Researcher: An exposed glutamate sits on a short helix of our target, ubiquitin-related modifier 1 homolog from Obtectomera, near an acidic loop and a hydrophobic patch of strands. The binder is a 92-residue minibinder.

The target sequence is: MAGPLNLHLHFGGGAELLFDKIKKREIELPALKKYLPDSSNDKWTIRELLLWIKDNLLREREELFLQGDSVRPGILVLINDADWELYGELEYELQNNDTIMFISTLHGG

The starting binder is: LHLNLGLEPKEQMVILAQLALKIMRRHIKHVGARDPARHFEEAKRIVDGRLAEFRRRYESLDDGGREALAEEFRRYLDDFLREFFRRFGAAQ

Folding the sequences together gives this model.
């Protein structure tokens, strides 16, 4: 895929509060991956998407969404309605028109 | 599955299904079940199929009916999990 990548991002369970309370966004990732210039691969992964989200969408303290190079424990990540654990998590290669959902399951327990 | 995520009923059904499947996958792994992938894939097929049935019913309902549908699906998942844990030993 040489063209830009169109994605549907959904935030819920309180995670949307970190993104101006916007629950659903459509974004376009550029075909050139300027955030990872040492990559000879022009395919986007979830790992790279998280960096893009951090730099472009995240409005508040990033530690409430990210931990290390991944999402904070307690955040459920769905790729097209299925748990990302089934598709390789951070290493999943994004496809055009994918829906990626981030659901905070945080509770005071 | 007692989480109320403040989400639309359609999204809530999807999320609860994935949480239930995540719980089952972790449990099969934790108890060291023989052929865990097969057991999980069987459960996934059943849950996914039931979710698809509920999603088709969703489109024809008003707001009150949609809320009741999501509650019905949550009860289904609770029952499914209970039977799953009886089959593979109690988690708590």
């Amino acid at each position: 895929m040489a063209g830009p990548l169109n994605l549907h991002l959904h935030f819920g369970g309180g995670a949307e509060l970190l993104f101006d309370k916007i629950k659903k966004r459509e974004i376009e990732l550029p075909a050139l991956k300027k955030y990872l210039p040492d990559s000879s691969n022009d395919k986007w992964t979830i790992r790279e998407l998280l960096l893009w989200i951090k730099d472009n969408l995240l409005r508040e303290r990033e530690e409430l969404f990210l931990q290390g190079d991944s999402v904070r424990p307690g955040i459920l990540v769905l790729i097209n309605d299925a748990d990302w654990e089934l598709y390789g998590e951070l290493e999943y290669e994004l496809q055009n028109n994918d829906t990626i959902m981030f659901i905070s399951t945080l509770h005071g327990g | 599955l007692h989480l109320n995520l403040g989400l639309e009923p359609k999204e809530q059904m999807v999320i609860l299904a994935q949480l239930a499947l995540k719980i089952m996958r972790r449990h099969i792994k934790h108890v060291g079940a023989r052929d865990p992938a097969r057991h999980f894939e069987e459960a996934k097929r059943i849950v996914d199929g039931r979710l698809a049935e509920f999603r088709r019913r969703y489109e024809s309902l008003d707001d009150g009916g949609r809320e009741a549908l999501a509650e019905e699906f949550r009860r289904y998942l609770d029952d499914f999990l209970r039977e799953f844990f009886r089959r593979f030993g109690a988690a708590q």

How do they meet?

Modeller: All structures and binding effects here are computed estimates, with no experimental test behind them. That glutamate, target Glu85, forms salt bridges with Lys22, Arg25 and Arg26 on the binder's first helix. Earlier on that helix, Gln18 meets the target loop from Asp81 to Asp83, and Ile15 rests on target Met101 and Ile103. This design is our first baseline.

Researcher: What does mutating binder arginine 25 to lysine do?

Modeller: Predicted affinity decreases. Arg25 pairs with target Glu85 and lies against Leu86, whereas the mutant has no reliable bound pose. Lysine keeps the charge, so arginine's reach or flat guanidinium group probably matters.

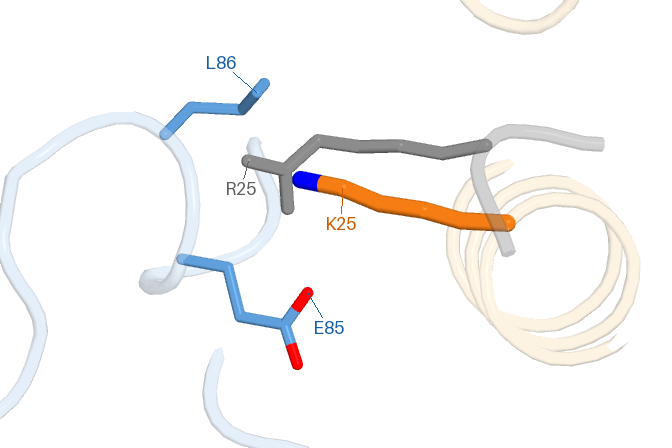
Binder arginine 25 to lysine, with the old side chain gray, the new one orange, and target Glu85 and Leu86 blue. Dashes in these pictures mark polar contacts in a single prediction; the description keeps to bonds found in a majority of the models.

Researcher: What about isoleucine 15 to threonine with arginine 25 to alanine?

Modeller: The pair decreases predicted affinity, and the binder's placement becomes uncertain. Threonine brings a hydroxyl to a position facing the target's nonpolar Met101 and Ile103, while alanine cannot bridge to Glu85. Either could be responsible.

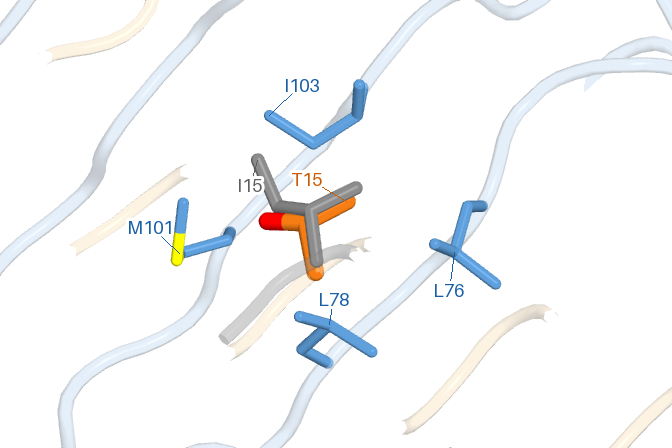
Binder isoleucine 15 to threonine, beside target Leu76, Leu78, Met101 and Ile103.

Researcher: And glutamine 18 to tyrosine with arginine 25 to leucine?

Modeller: Predicted affinity decreases sharply. Binder Gln18 fits against target Leu78, Asp81 and Ala82 and hydrogen-bonds to the backbone of Asp81 and Asp83. Tyrosine may be too bulky there, and leucine cannot form a salt bridge, but there is no dependable pose and the effects cannot be separated.

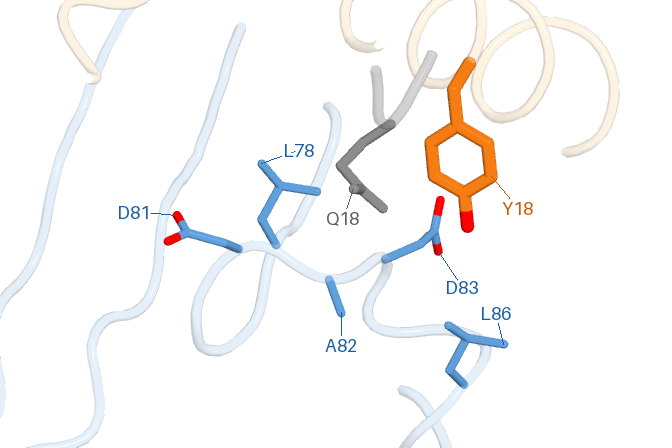
Binder glutamine 18 to tyrosine, among target Leu78, Asp81, Ala82, Asp83 and Leu86.

Researcher: On the binder's second helix, how does arginine 55 to lysine fare?

Modeller: Predicted affinity is about the same, so the baseline stays. Arg55 forms a salt bridge with target Asp81, while lysine finds no lasting partner. That bridge appears to contribute little here.

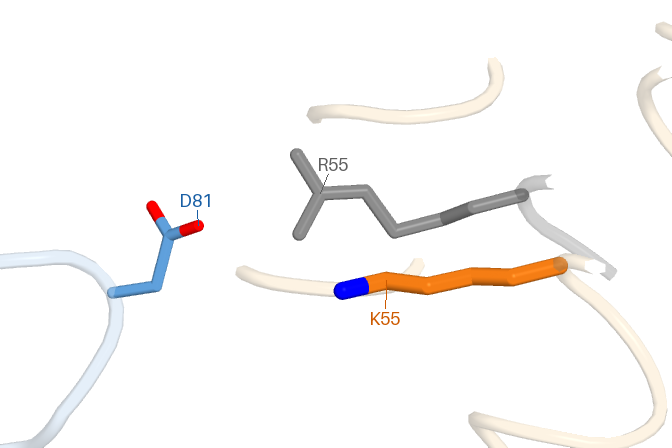
Binder arginine 55 to lysine, near target Asp81.

Researcher: What follows from leucine 5 to isoleucine, in the binder's opening loop?

Modeller: There is little change in predicted affinity. Leu5 touches target Ile103, and isoleucine does not maintain that contact, which suggests this packing is dispensable.

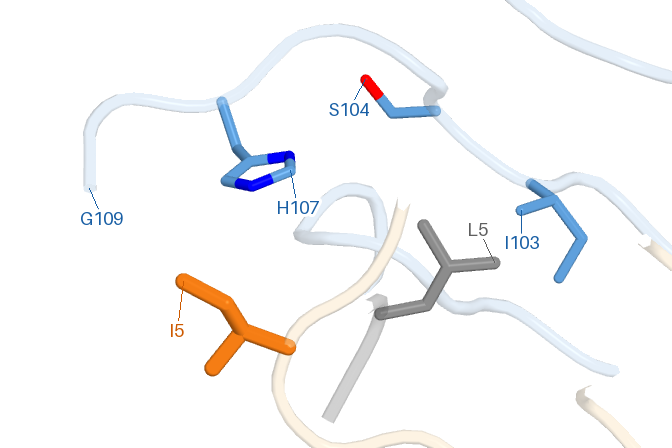
Binder leucine 5 to isoleucine, with target Ile103, Ser104, His107 and Gly109.

Researcher: And a polar residue there, leucine 5 to threonine?

Modeller: Again, predicted affinity holds roughly steady. Threonine also lets go of target Ile103, so the position seems tolerant of changes in both shape and polarity. The baseline keeps Leu5.

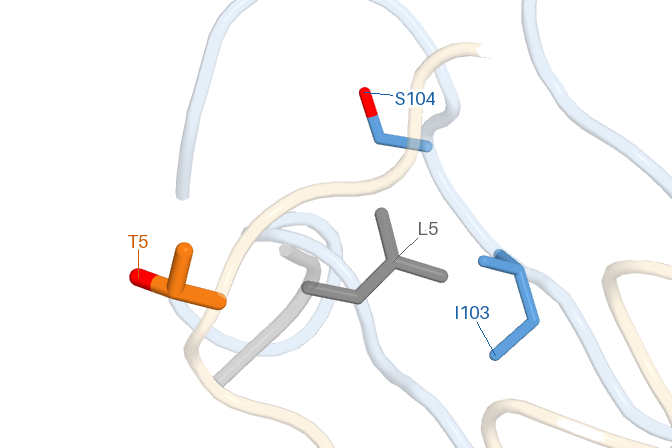
Binder leucine 5 to threonine, near target Ile103 and Ser104.

Researcher: What happens with arginine 25 to leucine plus lysine 44 to phenylalanine?

Modeller: This mutant shows a large decrease in predicted affinity and cannot be placed with confidence. In the baseline, Arg25 and the second helix's Lys44 both lean on target Leu86. Hydrophobic replacements might suit that leucine, but they sacrifice the bridge from position 25 to target Glu85. Neither mutation's share is isolated.

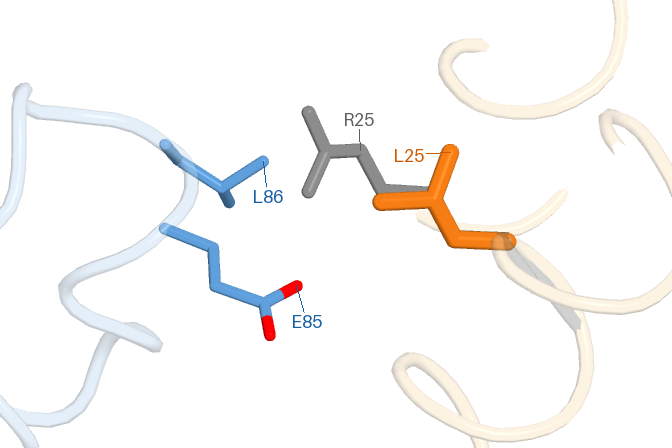
Binder arginine 25 to leucine, overlaid on the baseline pose beside target Glu85 and Leu86.

Researcher: How about arginine 25 to tyrosine alone?

Modeller: It decreases predicted affinity, leaving the bound arrangement unclear. Tyrosine could in principle cover target Leu86 and offer Glu85 a hydrogen bond, but a neutral ring apparently does not replace arginine.

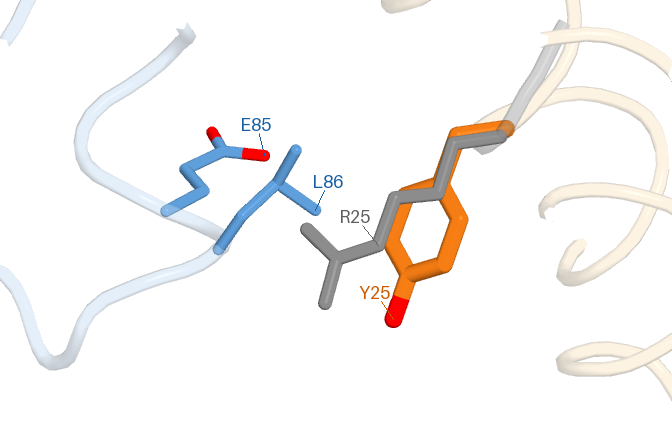
Binder arginine 25 to tyrosine, overlaid on the baseline pose with target Glu85 and Leu86.

Researcher: What does glutamine 18 to glutamate give?

Modeller: A steep decrease in predicted affinity, with no trustworthy pose. Glutamate has nearly the same shape but lacks the amide hydrogens that glutamine can donate to the target backbone. It also brings negative charge toward target Asp81 and Asp83. Lost bonding and repulsion plausibly act together.

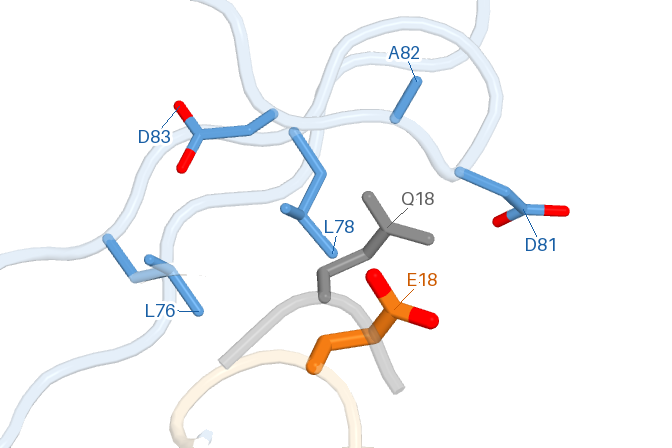
Binder glutamine 18 to glutamate, among target Leu76, Leu78, Asp81, Ala82 and Asp83.

Researcher: And arginine 26 to glutamate together with arginine 55 to phenylalanine?

Modeller: Predicted affinity decreases, and the complex is uncertain. The mutations remove salt bridges to target Glu85 and Asp81, respectively. Since lysine at binder position 55 loses its bridge harmlessly, I suspect the acid facing Glu85, though phenylalanine could carry its own cost.

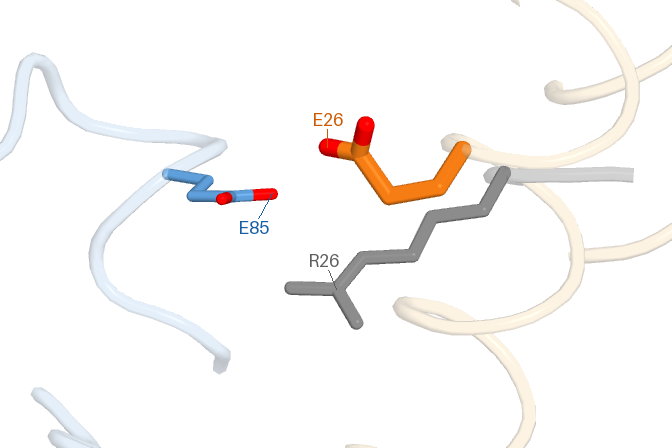
Binder arginine 26 to glutamate, near target Glu85.

Researcher: What about arginine 25 to isoleucine?

Modeller: Predicted affinity decreases greatly, and no convincing pose emerges. Isoleucine cannot pair with target Glu85, and its short, branched shape may reach Leu86 poorly. Given the other replacements, binder position 25 seems to need arginine's charge and shape together.

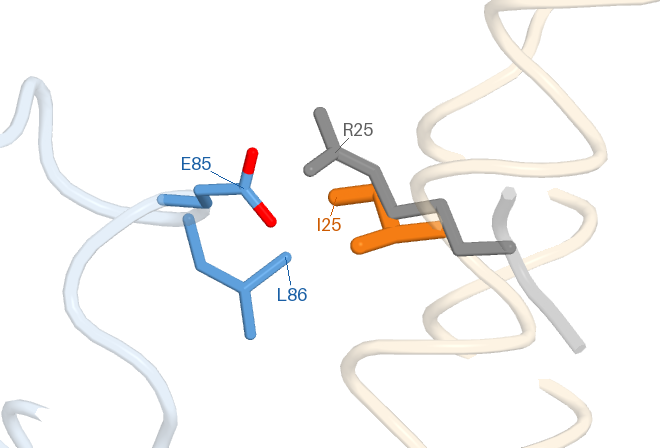
Binder arginine 25 to isoleucine, beside target Glu85 and Leu86.

Researcher: One turn back along that helix, what does lysine 22 to arginine do?

Modeller: Predicted affinity increases, and this mutant becomes the baseline. Arginine keeps lysine's salt bridges to target Asp83 and Glu85 and its packing against Glu85, while giving up contact with Leu76. Its broader guanidinium group may span the acids with better geometry.

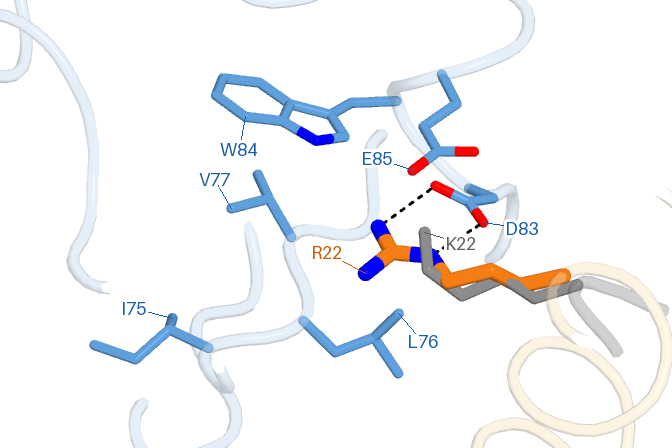
Binder lysine 22 to arginine, with target Leu76, Asp83, Trp84 and Glu85.

Researcher: From there, what about arginine 22 to tryptophan?

Modeller: That decreases predicted affinity, so Arg22 stays. Tryptophan trades the salt bridges for packing against target Gly74, Ile75, Leu76 and Thr105, and the binder shifts. Its Ile15 moves off target Ile103 and meets Leu78 and Asp81, its Gln18 loses hold of Asp81, and its Glu11 approaches that same acid. The new packing apparently cannot repay these disruptions.

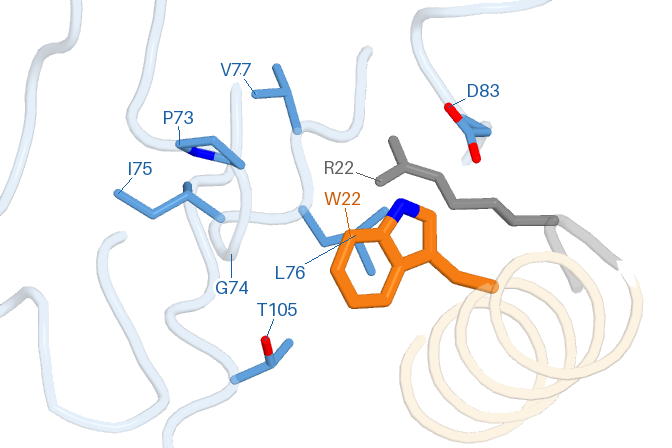
Binder arginine 22 to tryptophan, among target Gly74, Ile75, Leu76, Asp83 and Thr105.

Researcher: How does isoleucine 15 to valine compare?

Modeller: It increases predicted affinity and is carried forward. Valine keeps contact with target Ile103 but no longer reaches Met101. Meanwhile, binder Leu5 gains a backbone-to-backbone hydrogen bond with target Gly13, and binder Leu7 settles on Ile103. A smaller side chain that is still nonpolar may let the binder's opening loop sit closer.

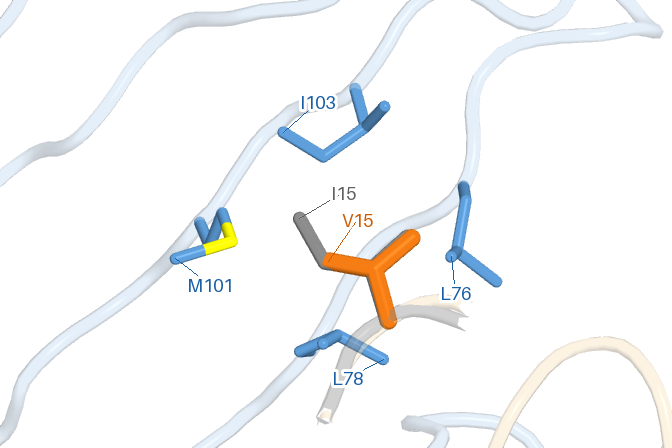
Binder isoleucine 15 to valine, beside target Leu76, Leu78, Met101 and Ile103.

Researcher: And next door, valine 14 to histidine?

Modeller: Predicted affinity decreases markedly. Like valine, histidine lies against target Asp81, and it adds a hydrogen bond to that residue's backbone. However, binder Gln18 loses its own bond there, along with its packing against Asp81 and Ala82. Histidine seems to displace a more valuable neighbor, and Val14 stays.

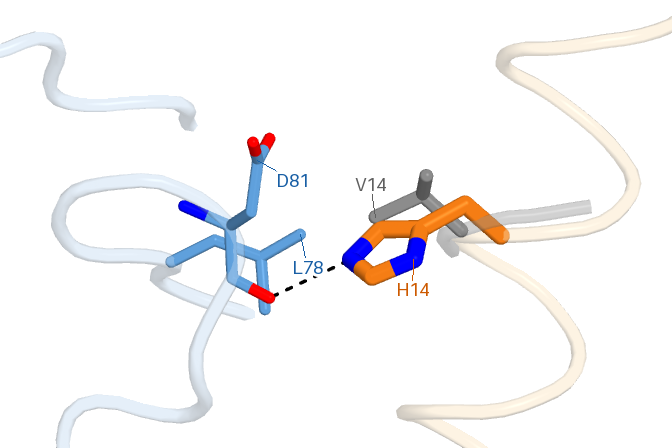
Binder valine 14 to histidine, near target Leu78 and Asp81.

Researcher: What comes of arginine 26 to histidine with isoleucine 28 to leucine?

Modeller: An increase in predicted affinity, and both join the baseline. His26 hydrogen-bonds to target Glu85 in place of the salt bridge, while binder position 28 has no persistent target contact with either side chain. Leucine generally favors helices more than isoleucine does, but the contacts do not explain the gain, and neither mutation can take sole credit.

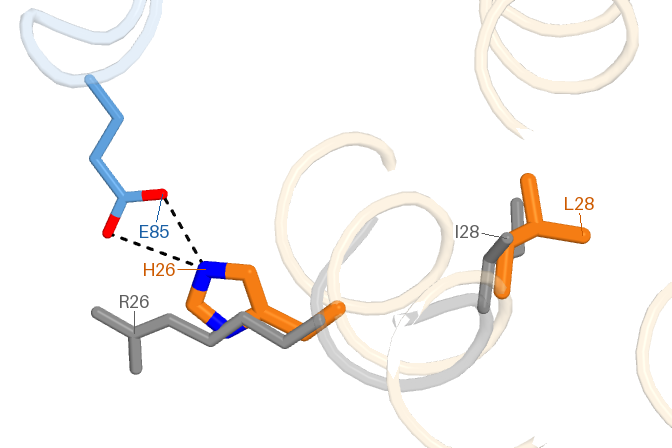
Binder arginine 26 to histidine and isoleucine 28 to leucine, with target Glu85.

Researcher: How about valine 14 to methionine plus arginine 22 to histidine?

Modeller: Together they decrease predicted affinity substantially. Met14 adds contact with target Leu78, but His22 offers only a hydrogen bond to Asp83 where arginine bridges Asp83 and Glu85. Binder Gln18 also loses its packing on target Ala82 and its bond to the Asp83 backbone, and binder Phe40 leaves target Leu86. Both lost charge and crowding near Gln18 could contribute.

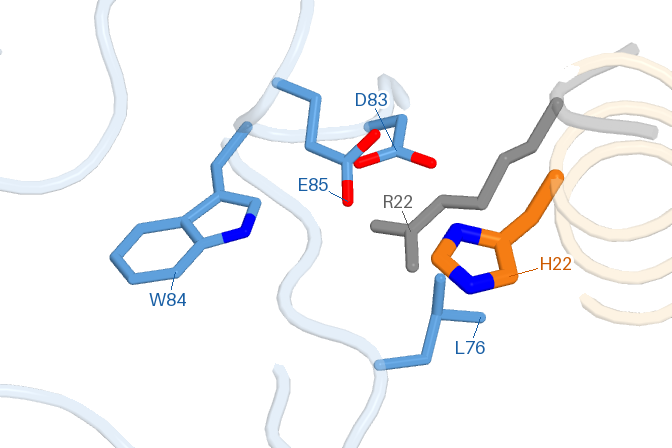
Binder arginine 22 to histidine, among target Leu76, Asp83, Trp84 and Glu85.

Researcher: What do glutamate 11 to serine and valine 14 to isoleucine do together?

Modeller: They leave predicted affinity essentially unchanged, and neither is kept. Glu11, on the binder's first helix, pairs with target Lys24 and rests on Met101, whereas serine only grazes Met101. Binder Glu8 picks up the bridge to Lys24, perhaps compensating, although binder Gly6 loses its backbone hydrogen bond to target Lys23. Ile14 sits against target Asp81 as valine does.

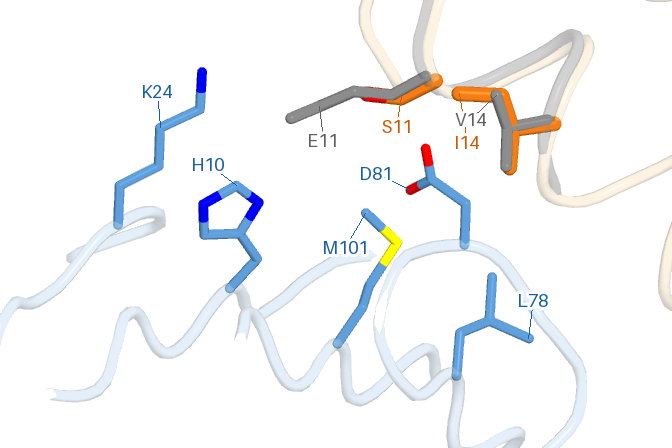
Binder glutamate 11 to serine and valine 14 to isoleucine, with target His10, Lys24, Leu78, Asp81 and Met101.

Researcher: And glutamate 11 to arginine with arginine 34 to lysine?

Modeller: Predicted affinity decreases, so the baseline stands. Arg11 still touches target Met101 but switches its salt bridge from Lys24 to Asp81, and binder Arg55 loses its own bridge to that acid. Position 34, in a binder loop, has no stable target contact either way. The charge reversal is the likelier cause, though it is not isolated.

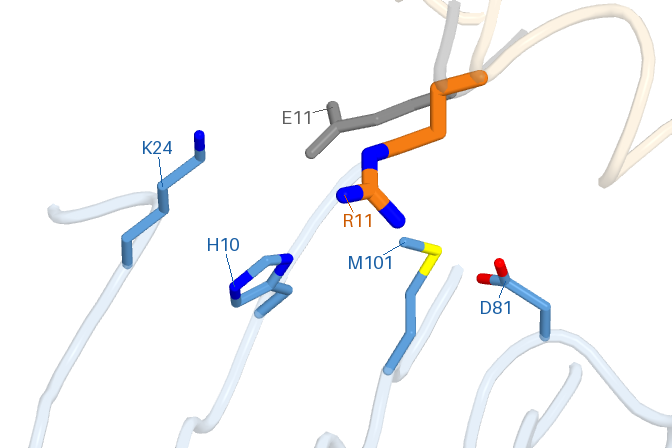
Binder glutamate 11 to arginine, near target His10, Lys24, Asp81 and Met101.

Researcher: Which design ranks highest overall?

Modeller: The one combining isoleucine 15 to valine, lysine 22 to arginine, arginine 26 to histidine and isoleucine 28 to leucine. Its predicted affinity is far above the starting design's, and its interface is modelled with confidence.

Its sequence is: LHLNLGLEPKEQMVVLAQLALRIMRHHLKHVGARDPARHFEEAKRIVDGRLAEFRRRYESLDDGGREALAEEFRRYLDDFLREFFRRFGAAQ

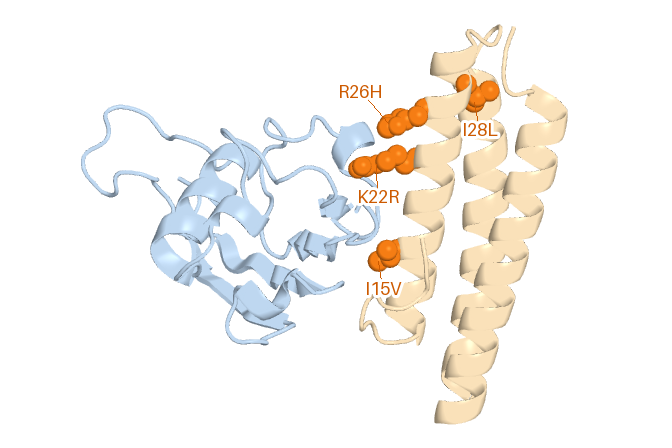
The whole final complex, with the target pale blue, the binder pale orange, and side chains that differ from the start as orange spheres.

Researcher: So what does this target want from a binder?

Modeller: The predictions favor a helix that presents hydrogen-bond donors and positive charge to the target's acidic stretch. Binder Gln18 supplies a neutral amide to the backbone of target Asp81 and Asp83, binder Arg22 spans Asp83 and Glu85, and binder Arg25 pairs with Glu85 while covering Leu86. Histidine suits binder position 26, at least alongside Leu28.

Compact nonpolar side chains are favored nearby, with Val15 over target Ile103 and Val14, or possibly isoleucine, leaving room for Gln18. Binder positions 5 and 55 look more forgiving, and an acid facing target Lys24 appears useful. The predictions argue against replacing Arg25, putting an acid at position 18 or an aromatic ring at 22, and crowding Gln18 from position 14. More tentatively, they disfavor reversing the starting charges at positions 11 and 26.